# Fitting a helical minibinder to a DUF2493 protein

A surface that mixes charged side chains, exposed backbone and oily patches is an awkward thing to bind. A partner has to cover the hydrophobic parts while giving each polar group it buries a substitute for water. That is the problem on this DUF2493 domain-containing protein.

Target sequence: MHIGFTGSQGGMTGAQKKVVQKLFESLTLKYPEEGIYLHHGDCVGADTEAHEMARAVGFLIFGHPPSNDSKRAFCEFDEVEEPYDYLYRNTRIVKSCEILIAAPKEYSERVRSGTWSTIRRGRKYKKKVLVVLPDGSVHKDGMLI

The starting minibinder has 63 residues and three helices: MSLAEARTRRDRRRARYAERMAAQGRTVRFPDSGAPTLAKHREYRRRLARDPPAELRALAELL

Every structure and binding outcome here is a computer prediction, not a measurement. Each design mutates the parent, meaning the best design so far.

## The helices and their connecting loop

The first design changes binder histidine 41 to proline and leucine 59 to tryptophan, and it ranks worse. In the parent, His41 on helix 2 hydrogen-bonds to the backbone of target Arg55, while Leu59 on helix 3 rests against target Lys22, Leu23 and Ser26. The mutant cannot be placed reliably on the target. Proline may disrupt helix 2, but the two mutations are not separated here.

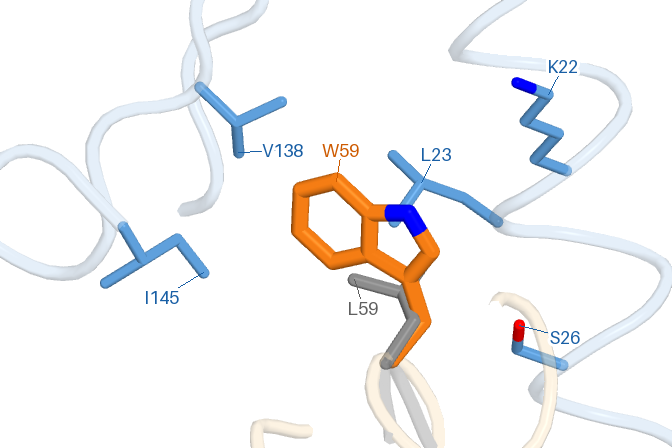
Leucine 59 to tryptophan near target Lys22, Leu23 and Ser26, with the old side chain gray, the new one orange and target residues blue. Each close-up shows one of several predicted models, with close polar atoms joined by dashes; the text follows the consensus of the predictions, so the two can differ.

Changing arginine 13 to asparagine and histidine 41 to asparagine gives a design predicted to bind more tightly. On helix 1, Arg13 lies against target Phe74 but close to the similarly charged Arg72; Asn13 instead hydrogen-bonds to the backbone of target Asp69 and Arg72. Asn41 keeps the bond to target Arg55. Relief of charge repulsion may help, though neither mutation can take the credit alone. This design becomes the parent.

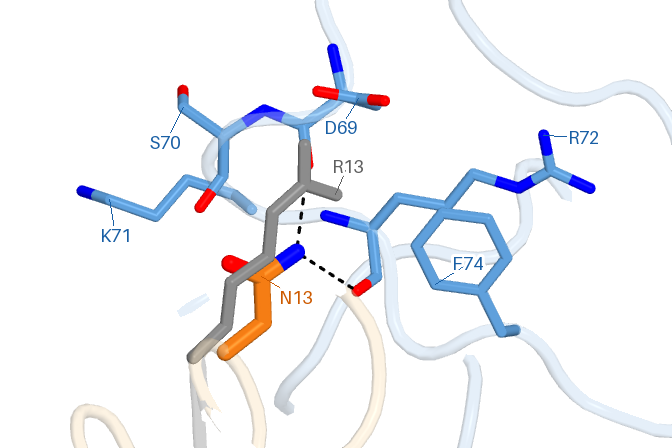
Arginine 13 to asparagine beside target Asp69, Arg72 and Phe74, with the old binder overlaid on the new pose.

Serine 33 to histidine, in the loop after helix 1, leaves computed binding about level. Ser33 has no stable partner, and the larger histidine only grazes target Glu76. The parent stays.

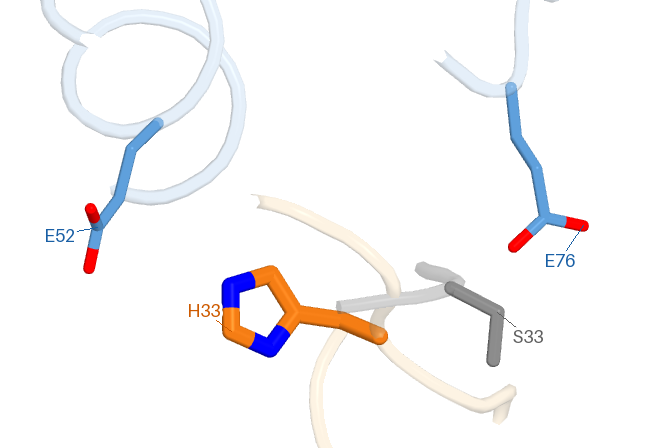
Serine 33 to histidine, with target Glu52 and Glu76.

With arginine 16 to tyrosine, computed binding goes down. Arg16 on helix 1 has no lasting contact, whereas the tyrosine ring meets target Pro83. The binder also shifts, and its Met1 and Arg9 leave target Phe74. The new contact apparently does not repay the rearrangement, and Arg16 stays.

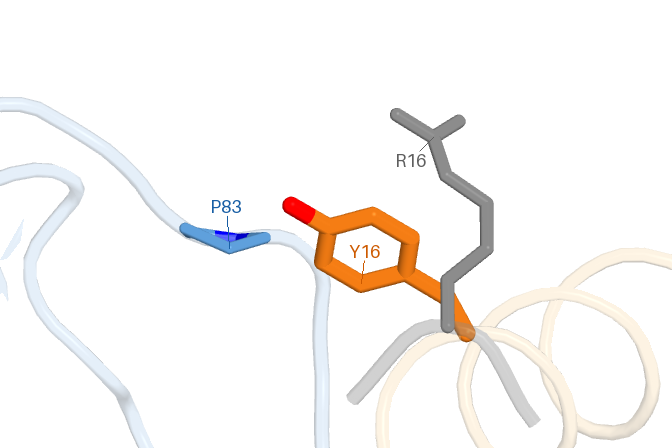
Arginine 16 to tyrosine near target Pro83, with the old binder overlaid on the new pose.

## Along helix 2

Threonine 37 to isoleucine together with leucine 38 to glutamate ranks about the same as the parent. Neither position engages the target steadily before or after, which may explain the indifference. Neither mutation is kept.

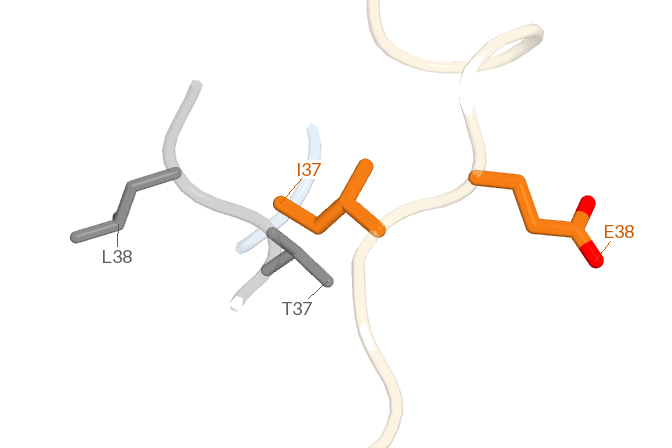
Threonine 37 to isoleucine and leucine 38 to glutamate, with the old binder overlaid on the new pose and no target residue near enough to draw.

Alanine 49 to glutamate is predicted to bind far more tightly. Both side chains merely brush target Leu29, so local contacts do not explain the gain. The binder as a whole settles differently: its Met1 and Arg9 leave target Phe74, Arg10 meets target Glu79, Arg14 bonds to the backbone of target Asp78, and Arg16 forms a salt bridge with target Glu82. Matching these arginines to an acidic strand may be the benefit. This is the new parent, and its pose is the new reference.

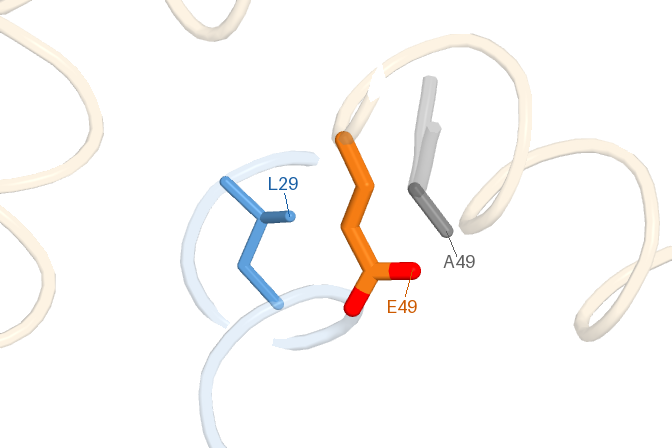
Alanine 49 to glutamate beside target Leu29.

## Polar contacts across the interface

Glutamate 55 to aspartate, on helix 3, makes little difference to predicted binding. The shorter acid still forms the salt bridge to target Lys22, whose flexible side chain can probably accommodate either length. Glu55 stays.

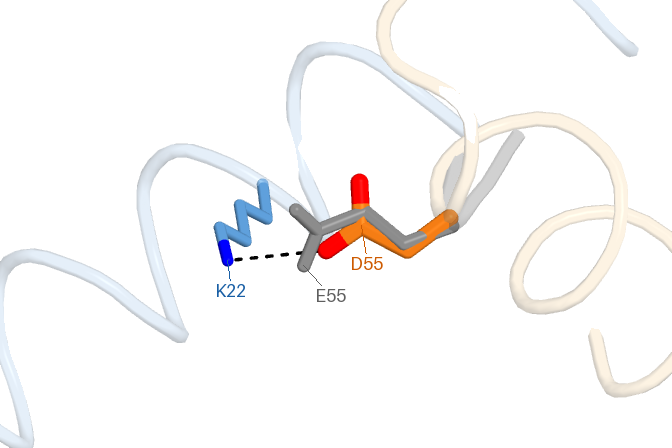
Glutamate 55 to aspartate beside target Lys22.

The ranking also holds steady for glutamine 24 to isoleucine on helix 1. A hydrogen bond to target Asp69 gives way to a nonpolar contact with target Phe74. It looks like an even trade and is not carried forward.

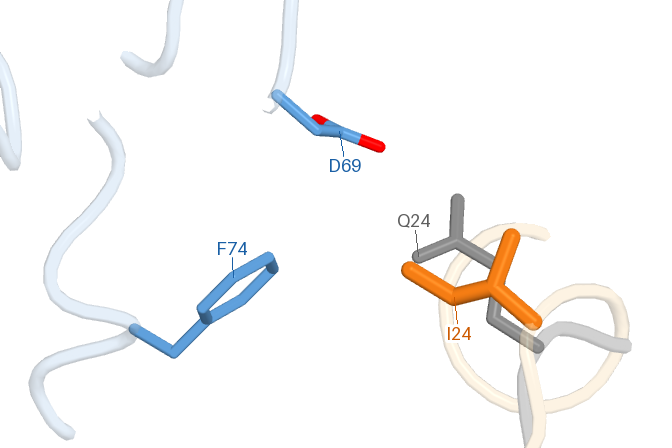
Glutamine 24 to isoleucine, with target Asp69 and Phe74.

Glutamate 55 to glutamine ranks alongside the parent and does not replace it. The neutral amide loses the salt bridge and only skims target Lys22. That charge pair seems to contribute little, as is common when water competes for both partners.

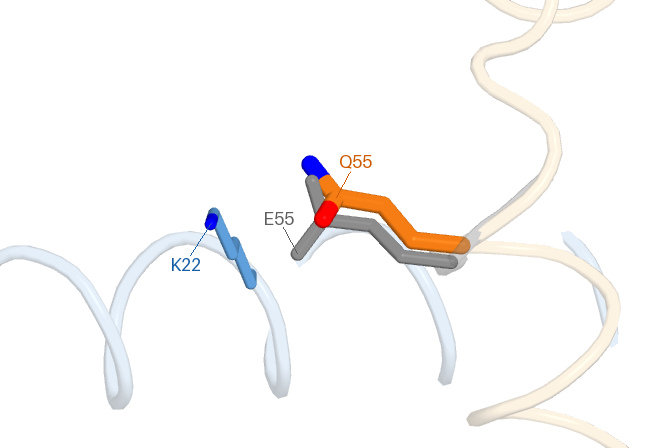
Glutamate 55 to glutamine beside target Lys22.

Pairing arginine 20 to isoleucine with glutamate 55 to glutamine leaves computed binding essentially unchanged. On helix 1, Ile20 gives up the arginine's salt bridge to target Glu82 but still lies against Pro83, while Gln55 this time hydrogen-bonds to target Lys22. Both salt bridges appear dispensable, and the parent stands.

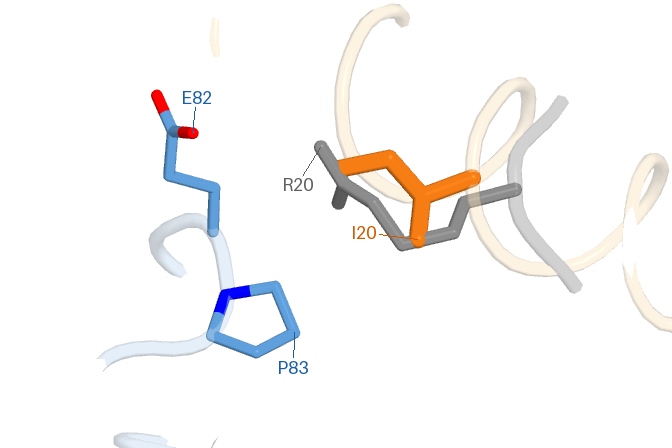
Arginine 20 to isoleucine near target Glu82 and Pro83.

Arginine 26 to lysine, in the loop, has no clear effect on the ranking. Either residue leans on target Phe74, plausibly because both offer the ring a long chain with a positive tip. Arg26 is retained.

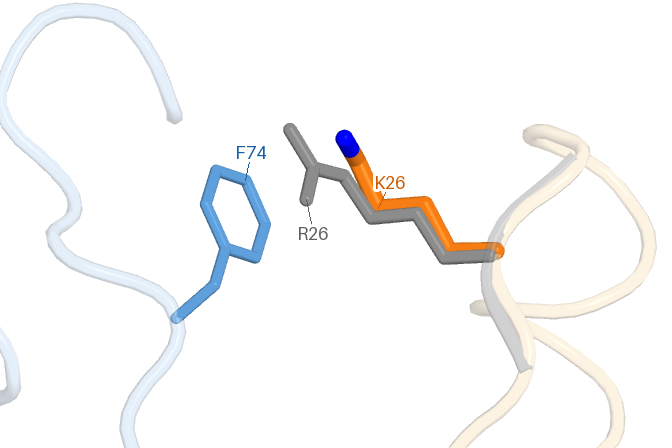
Arginine 26 to lysine beside target Phe74.

## Aromatic side chains and the binder's tail

Tyrosine 44 to phenylalanine, on helix 2, is predicted to bind about as well as the parent. Removing the hydroxyl removes hydrogen bonds to target Gln21 and Glu25, while the ring still sits against target Glu25 and Val57. The hydroxyl therefore seems optional, although the parent keeps it.

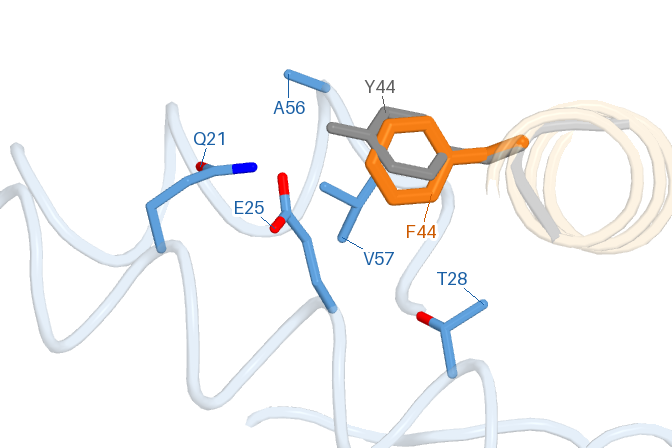
Tyrosine 44 to phenylalanine among target Gln21, Glu25 and Val57.

When phenylalanine 30 to alanine is combined with leucine 63 to glutamine, computed binding goes down sharply. In the loop, Phe30 covers target Phe77 and Val80, contacts that alanine loses. At the binder's tail, Leu63 nestles among target Leu23, Leu27, Ile99 and Leu130, whereas polar Gln63 lies against target Lys30. The pose shifts too, and helix 1 loses contacts along the acidic strand. Lost hydrophobic burial is a likely cause, but the blame cannot be divided between the mutations. Both are dropped.

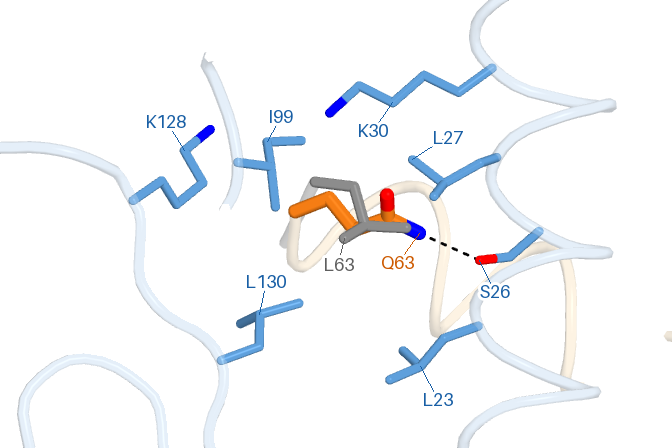
Leucine 63 to glutamine, with target Leu23, Leu27, Lys30, Ile99 and Leu130.

## Helix 1 and the acidic strand

Tyrosine 17 to threonine ranks far worse. Tyr17 hydrogen-bonds to target Arg72 and lays its ring against target Phe77 and Val80, the patch that binder Phe30 also covers. The short threonine scarcely reaches Arg72 or Val80. Because this mutation comes alone, it shows that the position matters, though not whether the ring, the hydrogen bond or threonine's poorer fit in a helix counts most. Tyr17 stays.

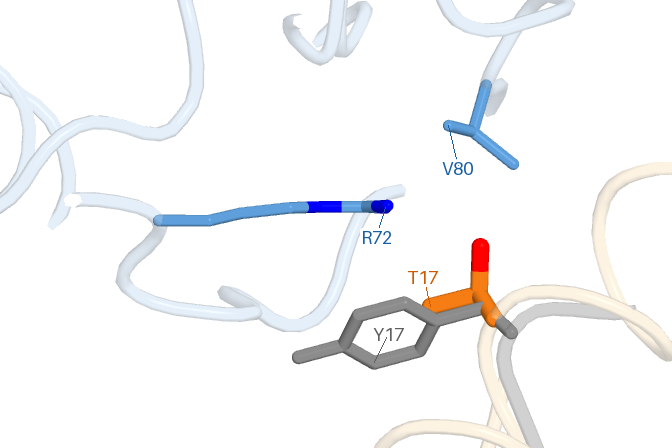
Tyrosine 17 to threonine near target Arg72 and Val80, with the old binder overlaid on the new pose.

After arginine 14 to lysine, predicted binding is much the same. The arginine's hydrogen bond to the backbone of target Asp78 is replaced by a salt bridge to target Glu79. This strand seems to suit either positive side chain, and the parent is unchanged.

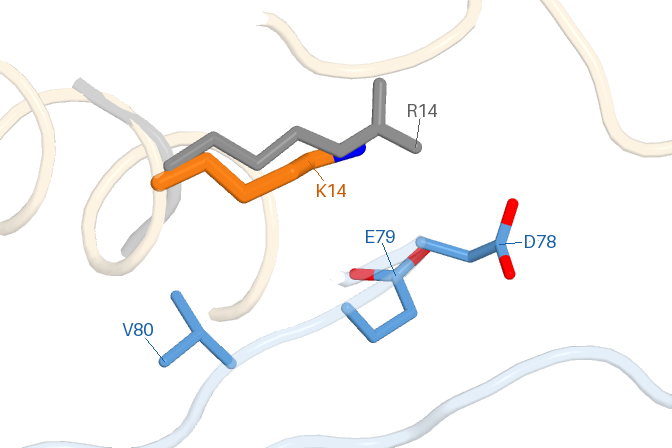
Arginine 14 to lysine beside target Asp78, Glu79 and Val80.

## Helix 3 and the C-terminus

Leucine 59 to tryptophan, now on its own, ranks level with the parent and is not adopted. The large ring keeps leucine's contacts with target Lys22 and Leu23 and adds Val19 and Val138. Meanwhile binder Leu63 loses touch with target Leu23 and Ile99, perhaps cancelling the gain. This hints that proline was the trouble in the first design, although the parent and pose were different there.

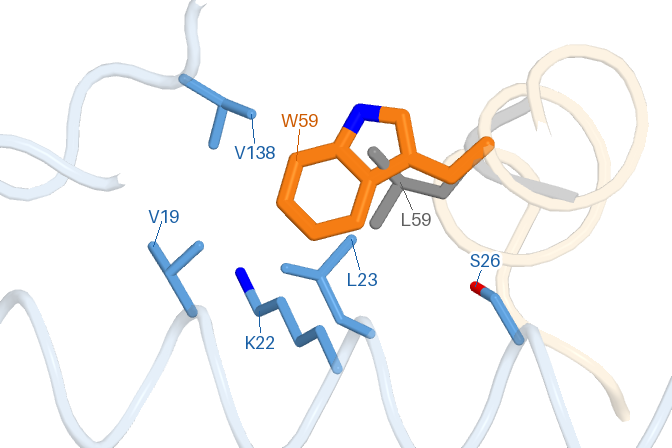
Leucine 59 to tryptophan among target Val19, Lys22, Leu23 and Val138.

Leucine 63 to isoleucine leaves computed binding about where it was. The isomer still fits against target Leu23, Leu27 and Leu130 and keeps a backbone hydrogen bond to Lys128, while losing contact with Ser26, Tyr31 and Ile99. The patch appears to accept either hydrophobic shape. Leu63 remains.

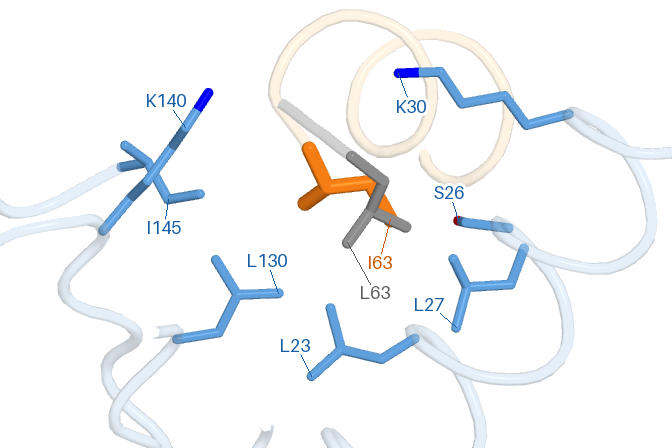
Leucine 63 to isoleucine among target Leu23, Leu27 and Leu130.

## What this target wants from a binder

The best design carries arginine 13 to asparagine, histidine 41 to asparagine and alanine 49 to glutamate. It ranks far better than the start, and its interface is predicted with confidence.

Final sequence: MSLAEARTRRDRNRARYAERMAAQGRTVRFPDSGAPTLAKNREYRRRLERDPPAELRALAELL

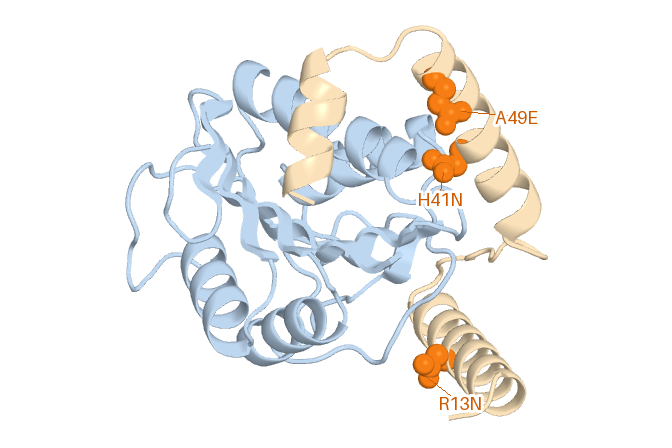
The final complex, with the target pale blue, the binder pale orange and side chains that differ from the start shown as orange spheres.

The predictions favor covering two hydrophobic areas. Target Phe77 and Val80 take the aromatic rings of binder Tyr17 and Phe30, with the firmest evidence for Tyr17. The patch around target Leu23, Leu27 and Leu130 takes leucine or isoleucine at binder position 63, with leucine or tryptophan at 59 alongside. Elsewhere, either tyrosine or phenylalanine at 44 serves against target Glu25 and Val57.

Among polar residues, the predictions favor the pair of asparagines at binder positions 13 and 41, both bonded to target backbone. They strongly favor glutamate at 49, apparently through a pose that sets the positive side chains of helix 1 along the target's acidic strand. Binder positions 14, 20, 24, 26 and 55 tolerate the substitutions tried.

The changes to avoid are shrinking Tyr17 to threonine and stripping the hydrophobic side chains from positions 30 and 63 together. On earlier parents, tyrosine at 16 and proline at 41 paired with tryptophan at 59 are also predicted to weaken binding.